# Designing a minibinder against thiamine diphosphokinase

The target was thiamine diphosphokinase from Bacillales, possibly a single domain of the enzyme. Its site combined helices and strands bearing hydrophobic side chains with more polar loops around them.

Target sequence: ATGGRLDHFMGAMQILEKPEYTKKQINIKIIDQQNEISYLSAKDYNIDRDLNYPYISSIPIAYPTVISLINFKYELKQASLQLGSTLTISNELIKPQGIVSIHSGSVLMIKSKD

Starting binder, a helical chain of 69 residues: NEDEELFLKIALAMLQLFILSPRYSLEELKRLLDRLERRVERSGSPEAKEMFEHVKKIYEEVVERRKKQ

Backbone model:
């Protein structure tokens, strides 16, 4: 049963190979019981708190990525994320809404639960 | 090509998070890592290769940690 989630991940990765999805920078959500995944380009995003997926990680795709996190447990103001940074792993919102601002670069935002 | 490089970086970021999660089998994660390694090598992208080596190191650390349990 648990192997099925990784098979779905592999299927989602194959969909992302198609140029129309990556060129358009579409917000792609891969939902299993543990994760929702979105690609965020350089702009501001309003994020609603979802208590079903309380943990929010922002993994940089471009290096550096400059990011701000507002209304998060661990707030950031124009932080520069390099390869290997853990600064933005397993954060969470502390208000019903927060802001993820990508000032330059891009991130993969992953909402998850334990 | 730029589309392939972006795909690989997204896939590697997702894999990194899955490796850090206790929910996934190390064997399944290794198969994904190996599959991505081959694609990273074919891509010729230095940045994708650097990211791959970072993710591989995390995988190896997780394997080592679980051996001590």
């Amino acid at each position: 049963a648990t192997g099925g989630r990784l098979d779905h991940f592999m299927g989602a990765m194959q969909i992302l190979e198609k140029p129309e999805y990556t060129k358009k920078q579409i917000n792609i959500k891969i939902i299993d019981q543990q994760n929702e995944i979105s690609y965020l380009s350089a702009k501001d995003y309003n994020i609603d708190r979802d208590l079903n997926y309380p943990y929010i990680s922002s993994i940089p795709i471009a290096y550096p990525t400059v990011i701000s996190l507002i209304n998060f447990k661990y707030e950031l103001k124009q932080a520069s994320l390099q390869l290997g940074s853990t600064l933005t792993i397993s954060n969470e919102l502390i208000k019903p809404q927060g802001i993820v601002s990508i000032h330059s670069g891009s991130v993969l935002m992953i909402k998850s639960k334990d | 090509n730029e589309d392939e490089e972006l795909f690989l970086k997204i896939a590697l970021a997702m894999l990194q998070l899955f490796i850090l999660s206790p929910r996934y089998s190390l064997e399944e994660l290794k198969r994904l890592l190996d599959r991505l390694e081959r694609r990273v090598e074919r891509s010729g992208s230095p940045e994708a290769k650097e990211m791959f080596e970072h993710v591989k190191k995390i995988y190896e650390e997780v394997v080592e940690r679980r051996k001590k349990q």

All structures and outcomes here came from prediction, and none from an assay. The starting binder could not be placed confidently on the target. Each step mutated the parent, meaning the best design so far, and was compared with it.

## Binder helix 1 and the target's strands

The predicted effect of L17F + E50A was better target engagement, and this variant became the parent. A defined pose emerged, with the binder's Phe17 against target Ile59 and Ile110, a greasy surface suited to an aromatic ring. In helix 3, Ala50 only grazed target Leu83.

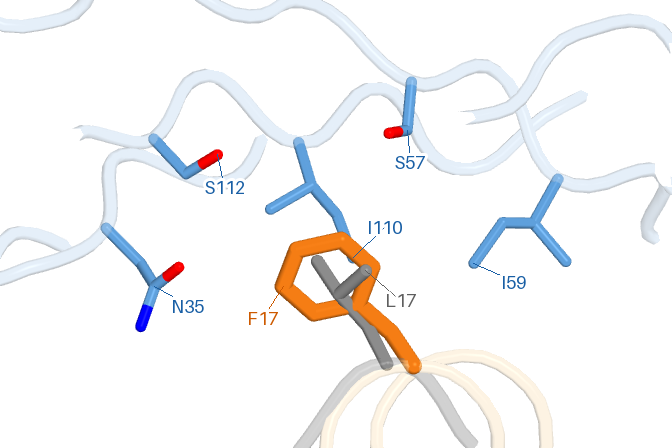
L17F beside target Ser57, Ile59 and Ile110, with the old side chain gray, the new one orange and target residues blue. In every panel, a dashed line is a polar contact in that particular model; the text counts only contacts that most of the models share.

L6R + A13G + L32F was likely a wash, so the parent stayed. In helix 1, Arg6 traded target Tyr39 for a hydrogen bond to the Thr22 backbone, and Gly13 lost alanine's packing on target Ile59 and Leu108. In helix 2, Phe32 added target Leu6 to Phe9 and Met10. Gains and losses may have cancelled.

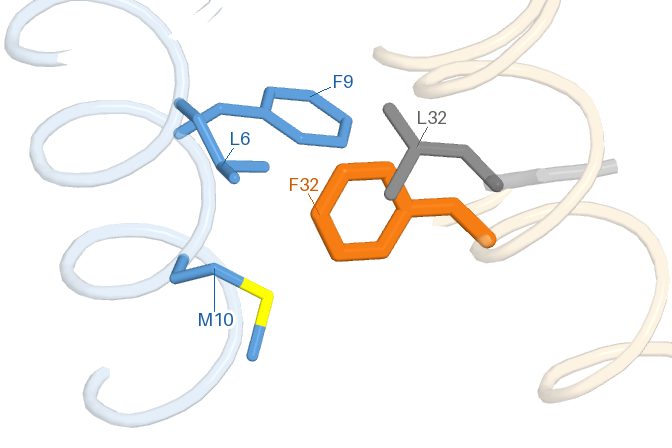
L32F beside target Leu6, Phe9 and Met10.

Following D3N + L6M + L32M, modelled binding was about unchanged. Binder Asn3 left target Lys23 and hydrogen-bonded to the Lys18 backbone, Met6 reached target Ile26 as well as Tyr39, and Met32 exchanged target Phe9 for Leu6. The binder's Tyr24 lost its hydrogen bond to target Asn35.

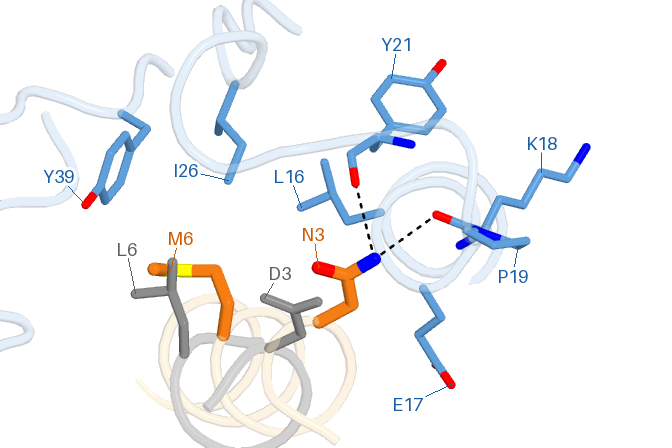
D3N + L6M near target Glu17, Lys18, Ile26 and Tyr39.

The I10E + A11M variant's predicted affinity decreased. Binder Ile10 had packed on target Leu16 and Tyr39, whereas glutamate kept only Tyr39. Binder Met11 added target Leu16 to Met13, but that probably could not offset a charge placed among hydrophobic residues.

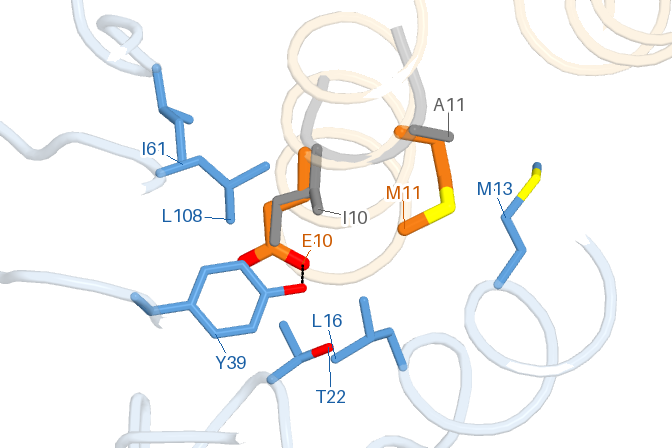
I10E + A11M near target Met13, Leu16 and Tyr39.

Relative to the parent, Q16L + F17M + L29Y seemed to disfavor the modelled complex. Binder Leu16 and Tyr29 lost their predecessors' faint contacts. Met17 still lay on target Ile59 and Ile110 and added Ser57, though a flexible chain may have filled that surface less well than a ring.

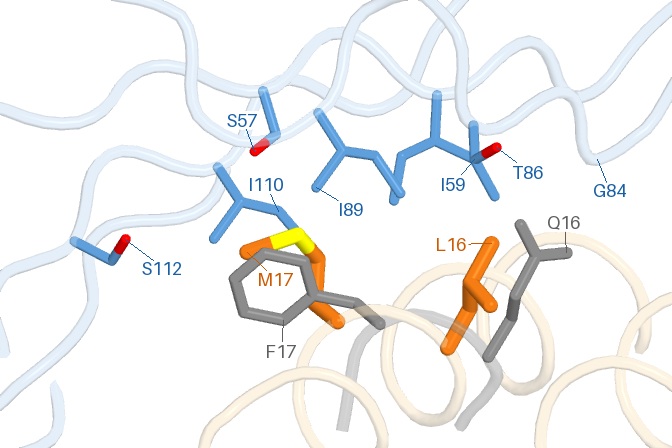
F17M + Q16L near target Ser57, Ile59 and Ile110.

## The binder's loop and the flanks of helix 1

Per the model, binding after D3W + R23Q moved neither up nor down. Binder Trp3 shifted from target Lys23 to Thr22. In the loop, Gln23 kept target Gln34 but lost arginine's hydrogen bonds involving Arg5 and Asp114. It also removed a like charge near target Arg5, which perhaps compensated.

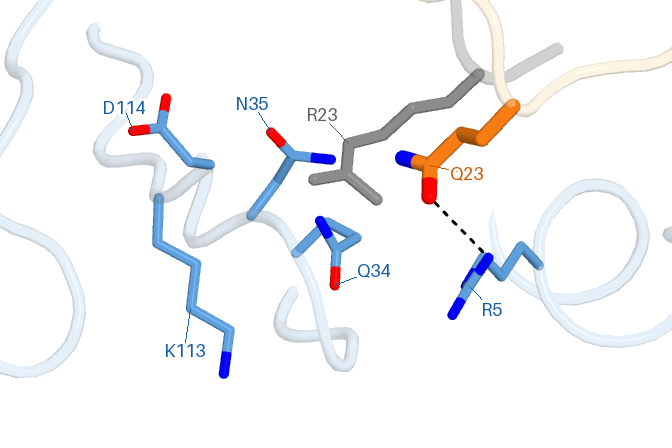
R23Q near target Arg5, Gln34 and Asp114.

The computed effect of L6A + F18N + L32F was reduced engagement. Binder Ala6 no longer reached target Tyr39, and Asn18 gave up phenylalanine's packing on target Phe9 and Ile37. Phe32, lying on target Leu6 and Met10, had been tolerated earlier, so the two smaller residues were the likelier cause.

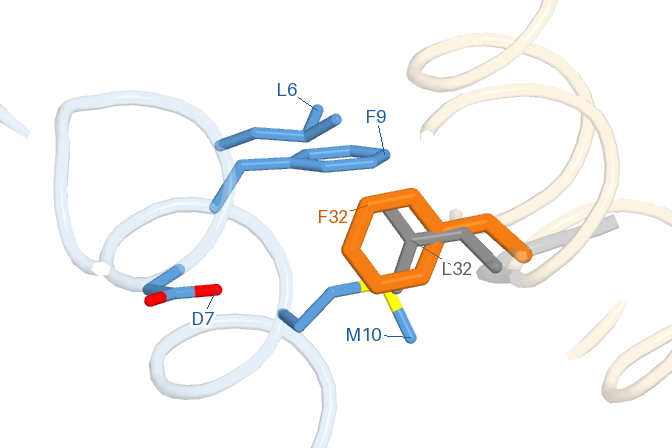
L32F beside target Leu6, Phe9 and Met10.

D3H + A13S was likely a setback in the model. Binder His3 gained hydrogen bonds to target Thr22 and the Glu17 backbone, but Ser13 only brushed target Ile59 and Leu108, where alanine had packed. A hydroxyl probably suited that nonpolar spot poorly.

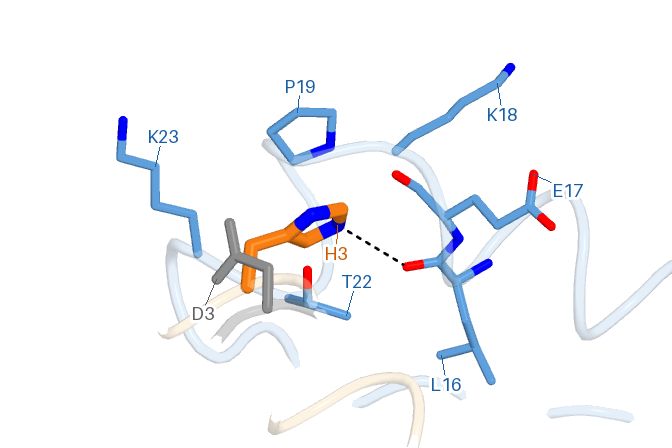
D3H near target Glu17, Pro19 and Thr22.

Following L6F + F7L + R35E, predicted binding held about level. Binder Phe6 sat on target Tyr39 as leucine had, while Leu7 kept target Leu16 but lost Met13 and Glu17. Glu35, in helix 2, gave up only a marginal contact. These positions seemed to allow some latitude.

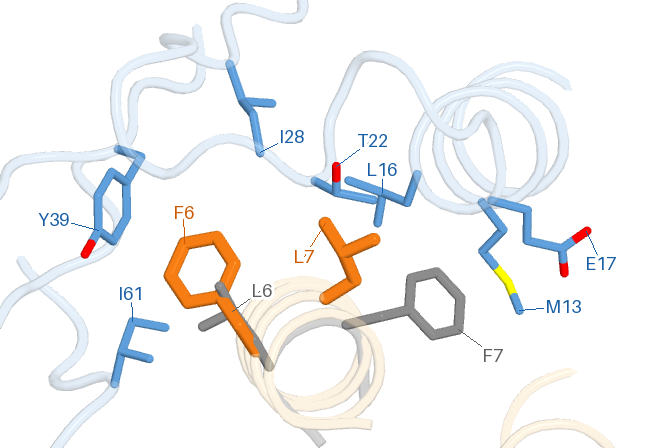
F7L + L6F near target Met13, Leu16 and Tyr39.

## The middle of helix 1

The A13V + M14K variant's computed affinity fell. Binder Val13 kept alanine's partners, but Lys14 left target Phe9, Ile37 and Leu108 for Ile30. The pose shifted, and hydrogen bonds from the binder's loop were lost. Either valine's bulk or lysine's charge could have displaced the helix.

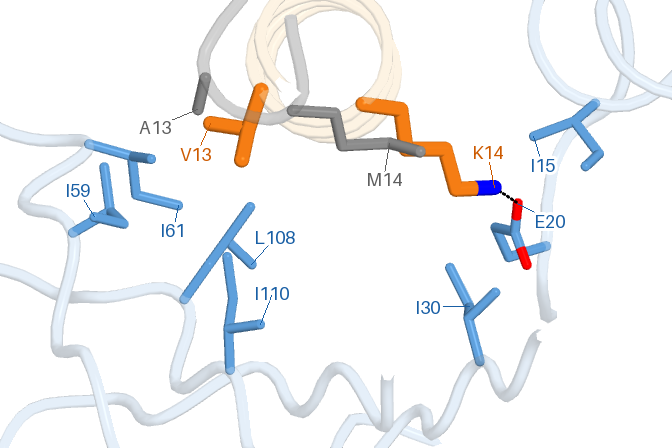
M14K + A13V near target Ile30, Ile59 and Leu108.

Relative to the parent, L6E + A13W + M51P seemed to disfavor the modelled complex strongly. No reliable pose remained to inspect. Plausibly, glutamate was a poor partner for target Tyr39, tryptophan crowded target Ile59 and Leu108, and proline disrupted helix 3 where Met51 had rested on target Tyr63 and Leu83.

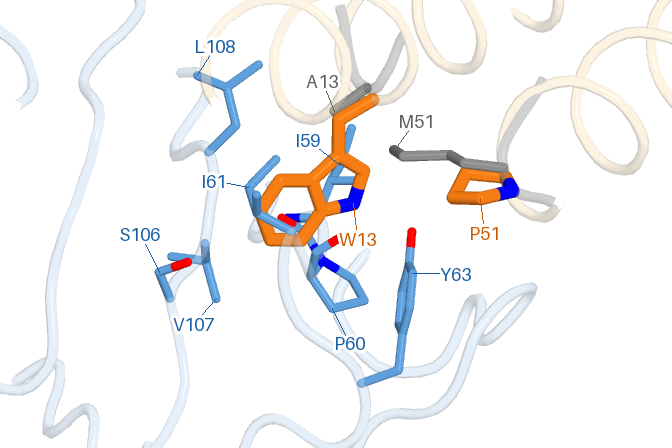
A13W + M51P, laid onto the parent's pose, near target Ile59, Tyr63 and Leu108.

Per the model, binding after M14A + F18E + S21K moved upward, making this the parent. Binder Ala14 and Glu18 surrendered packing on target Phe9 and Ile37, while Lys21, in the loop, gained a hydrogen bond to target Ser90. The pose shifted, perhaps because a smaller residue 14 let the helix reseat. The contacts alone did not explain the gain.

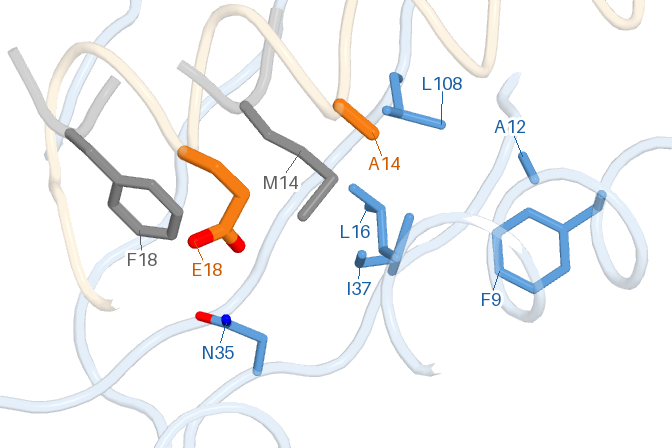
M14A + F18E near target Phe9, Asn35, Ile37 and Leu108.

The predicted effect of K9R + E27L was weaker engagement. Binder Arg9 kept lysine's packing on target Ile61 and added a hydrogen bond to its backbone, while binder position 27 stayed clear of the target. Binder Arg23 came near the like charge of target Arg5, but the cause remained unclear.

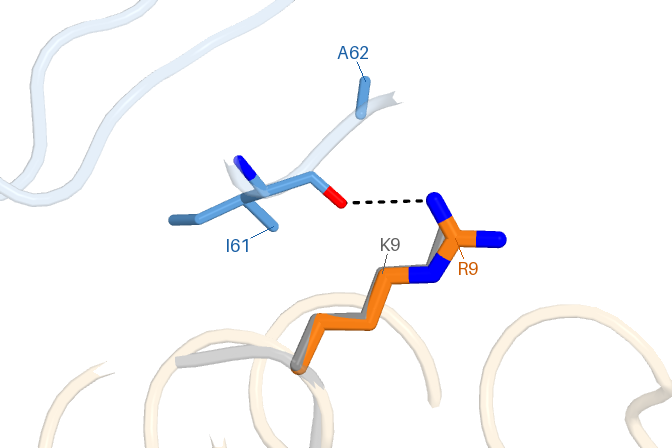
K9R near target Ile61 and Ala62, with the old binder laid onto the new pose.

## Helix 1, the loop and helix 3 together

F7M + R23K + H54N was likely a large setback, as the model could no longer place the binder. In the parent, Phe7 had packed on target Ile15, Arg23 had skimmed target Asp32, Gln34 and Asn35, and His54 in helix 3 had rested on target Leu83 and Gly84. These contacts did not reveal the cause.

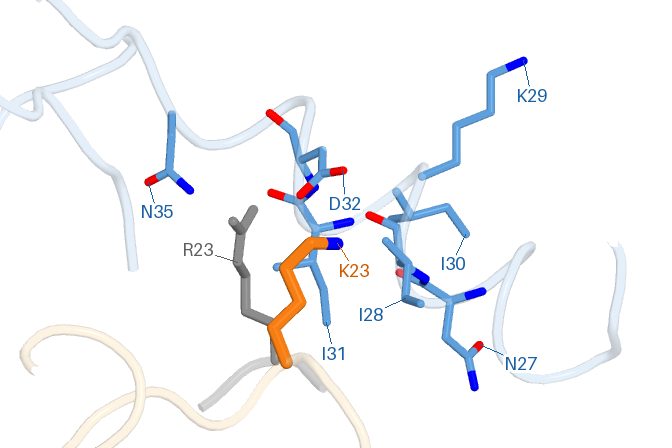
R23K, laid onto the parent's pose, near target Ile30, Asp32 and Asn35.

Following F7M + Q16F + H54N, the complex showed improved predicted binding, and the variant became the parent. In a shifted pose, binder Met7 lay on target Leu16 and Ile26, and Asn54 kept target Leu83. Phe16 packed on target Ile59 and Gly84, where glutamine had hardly touched. The contrast with the previous step pointed to gaining Phe16, retaining Arg23, or both.

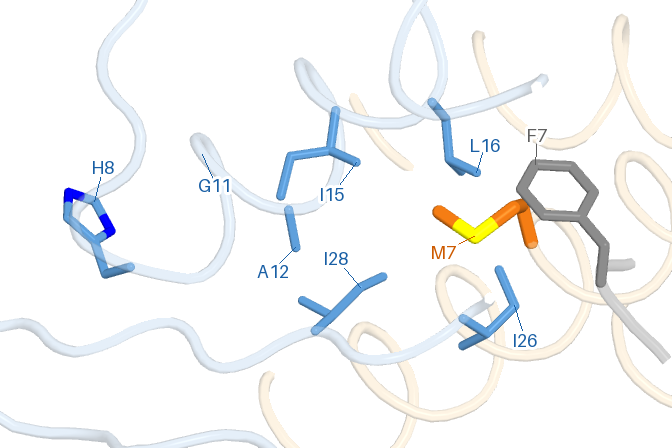
F7M near target Ile15, Leu16 and Ile26.

The I10M + E18F + R23K variant's predicted affinity increased. Binder Met10 added target Met13 to Tyr39 and Leu108, and the restored Phe18 covered target Leu6 and Phe9. Both plausibly buried more hydrophobic surface. Lys23 lost arginine's salt bridge to target Asp32 but hydrogen-bonded to Gln34 and the Lys113 backbone. R23K had also been in a variant that lost its pose, so its effect seemed to depend on context.

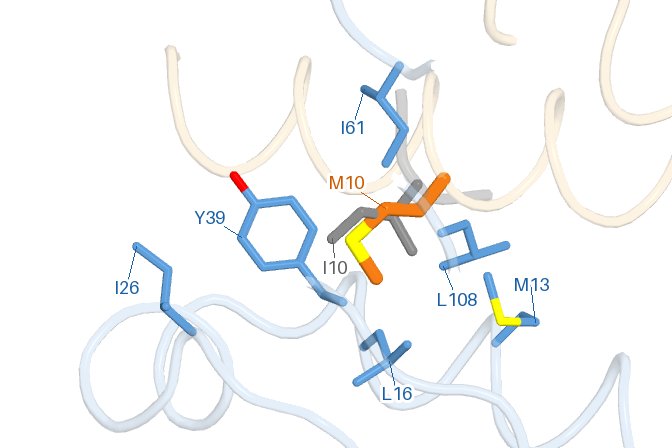
I10M near target Met13, Tyr39 and Leu108.

## What the target wanted

That variant was the best overall, with a confident interface and far better predicted binding than the start. It carried F7M + I10M + M14A + Q16F + L17F + S21K + R23K + E50A + H54N.

Final binder: NEDEELMLKMALAALFFFILKPKYSLEELKRLLDRLERRVERSGSPEAKAMFENVKKIYEEVVERRKKQ

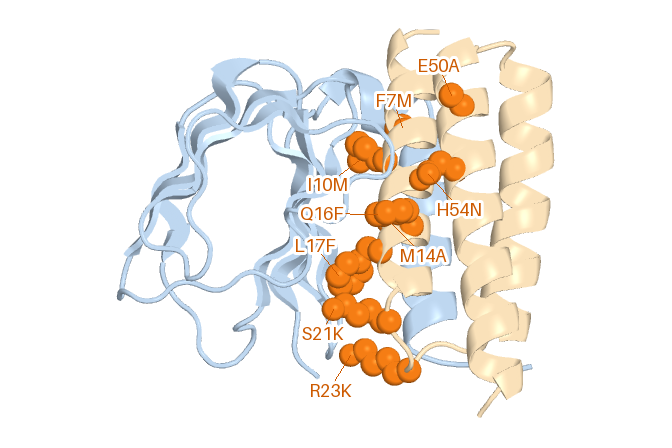
The final complex, with the target pale blue, the binder pale orange and side chains that differ from the start as orange spheres.

Because mutations came in groups, individual preferences remained inferences. The predictions favored a hydrophobic face on binder helix 1. Phe17 covered target Ile59 and Ile110, Phe16 lay on target Gly84 and Thr86, and Phe18 met target Leu6 and Phe9. Binder Leu6, Met7 and Met10 filled the patch around target Met13, Leu16 and Tyr39, while binder positions 13 and 14 did best with alanine.

At the edges, the favored design used polar contacts, with binder Lys21, Lys23 and Tyr24 hydrogen-bonding to target Ser90, Gln34 and Asn35, and binder Arg39 pairing with target Glu17. Binder Leu32 and Met51 added packing from helices 2 and 3.

The predictions disfavored variants with charge at binder positions 10 or 14, anything larger than alanine at 13, or proline at 51. An added hydrogen bond was no guarantee of better predicted binding.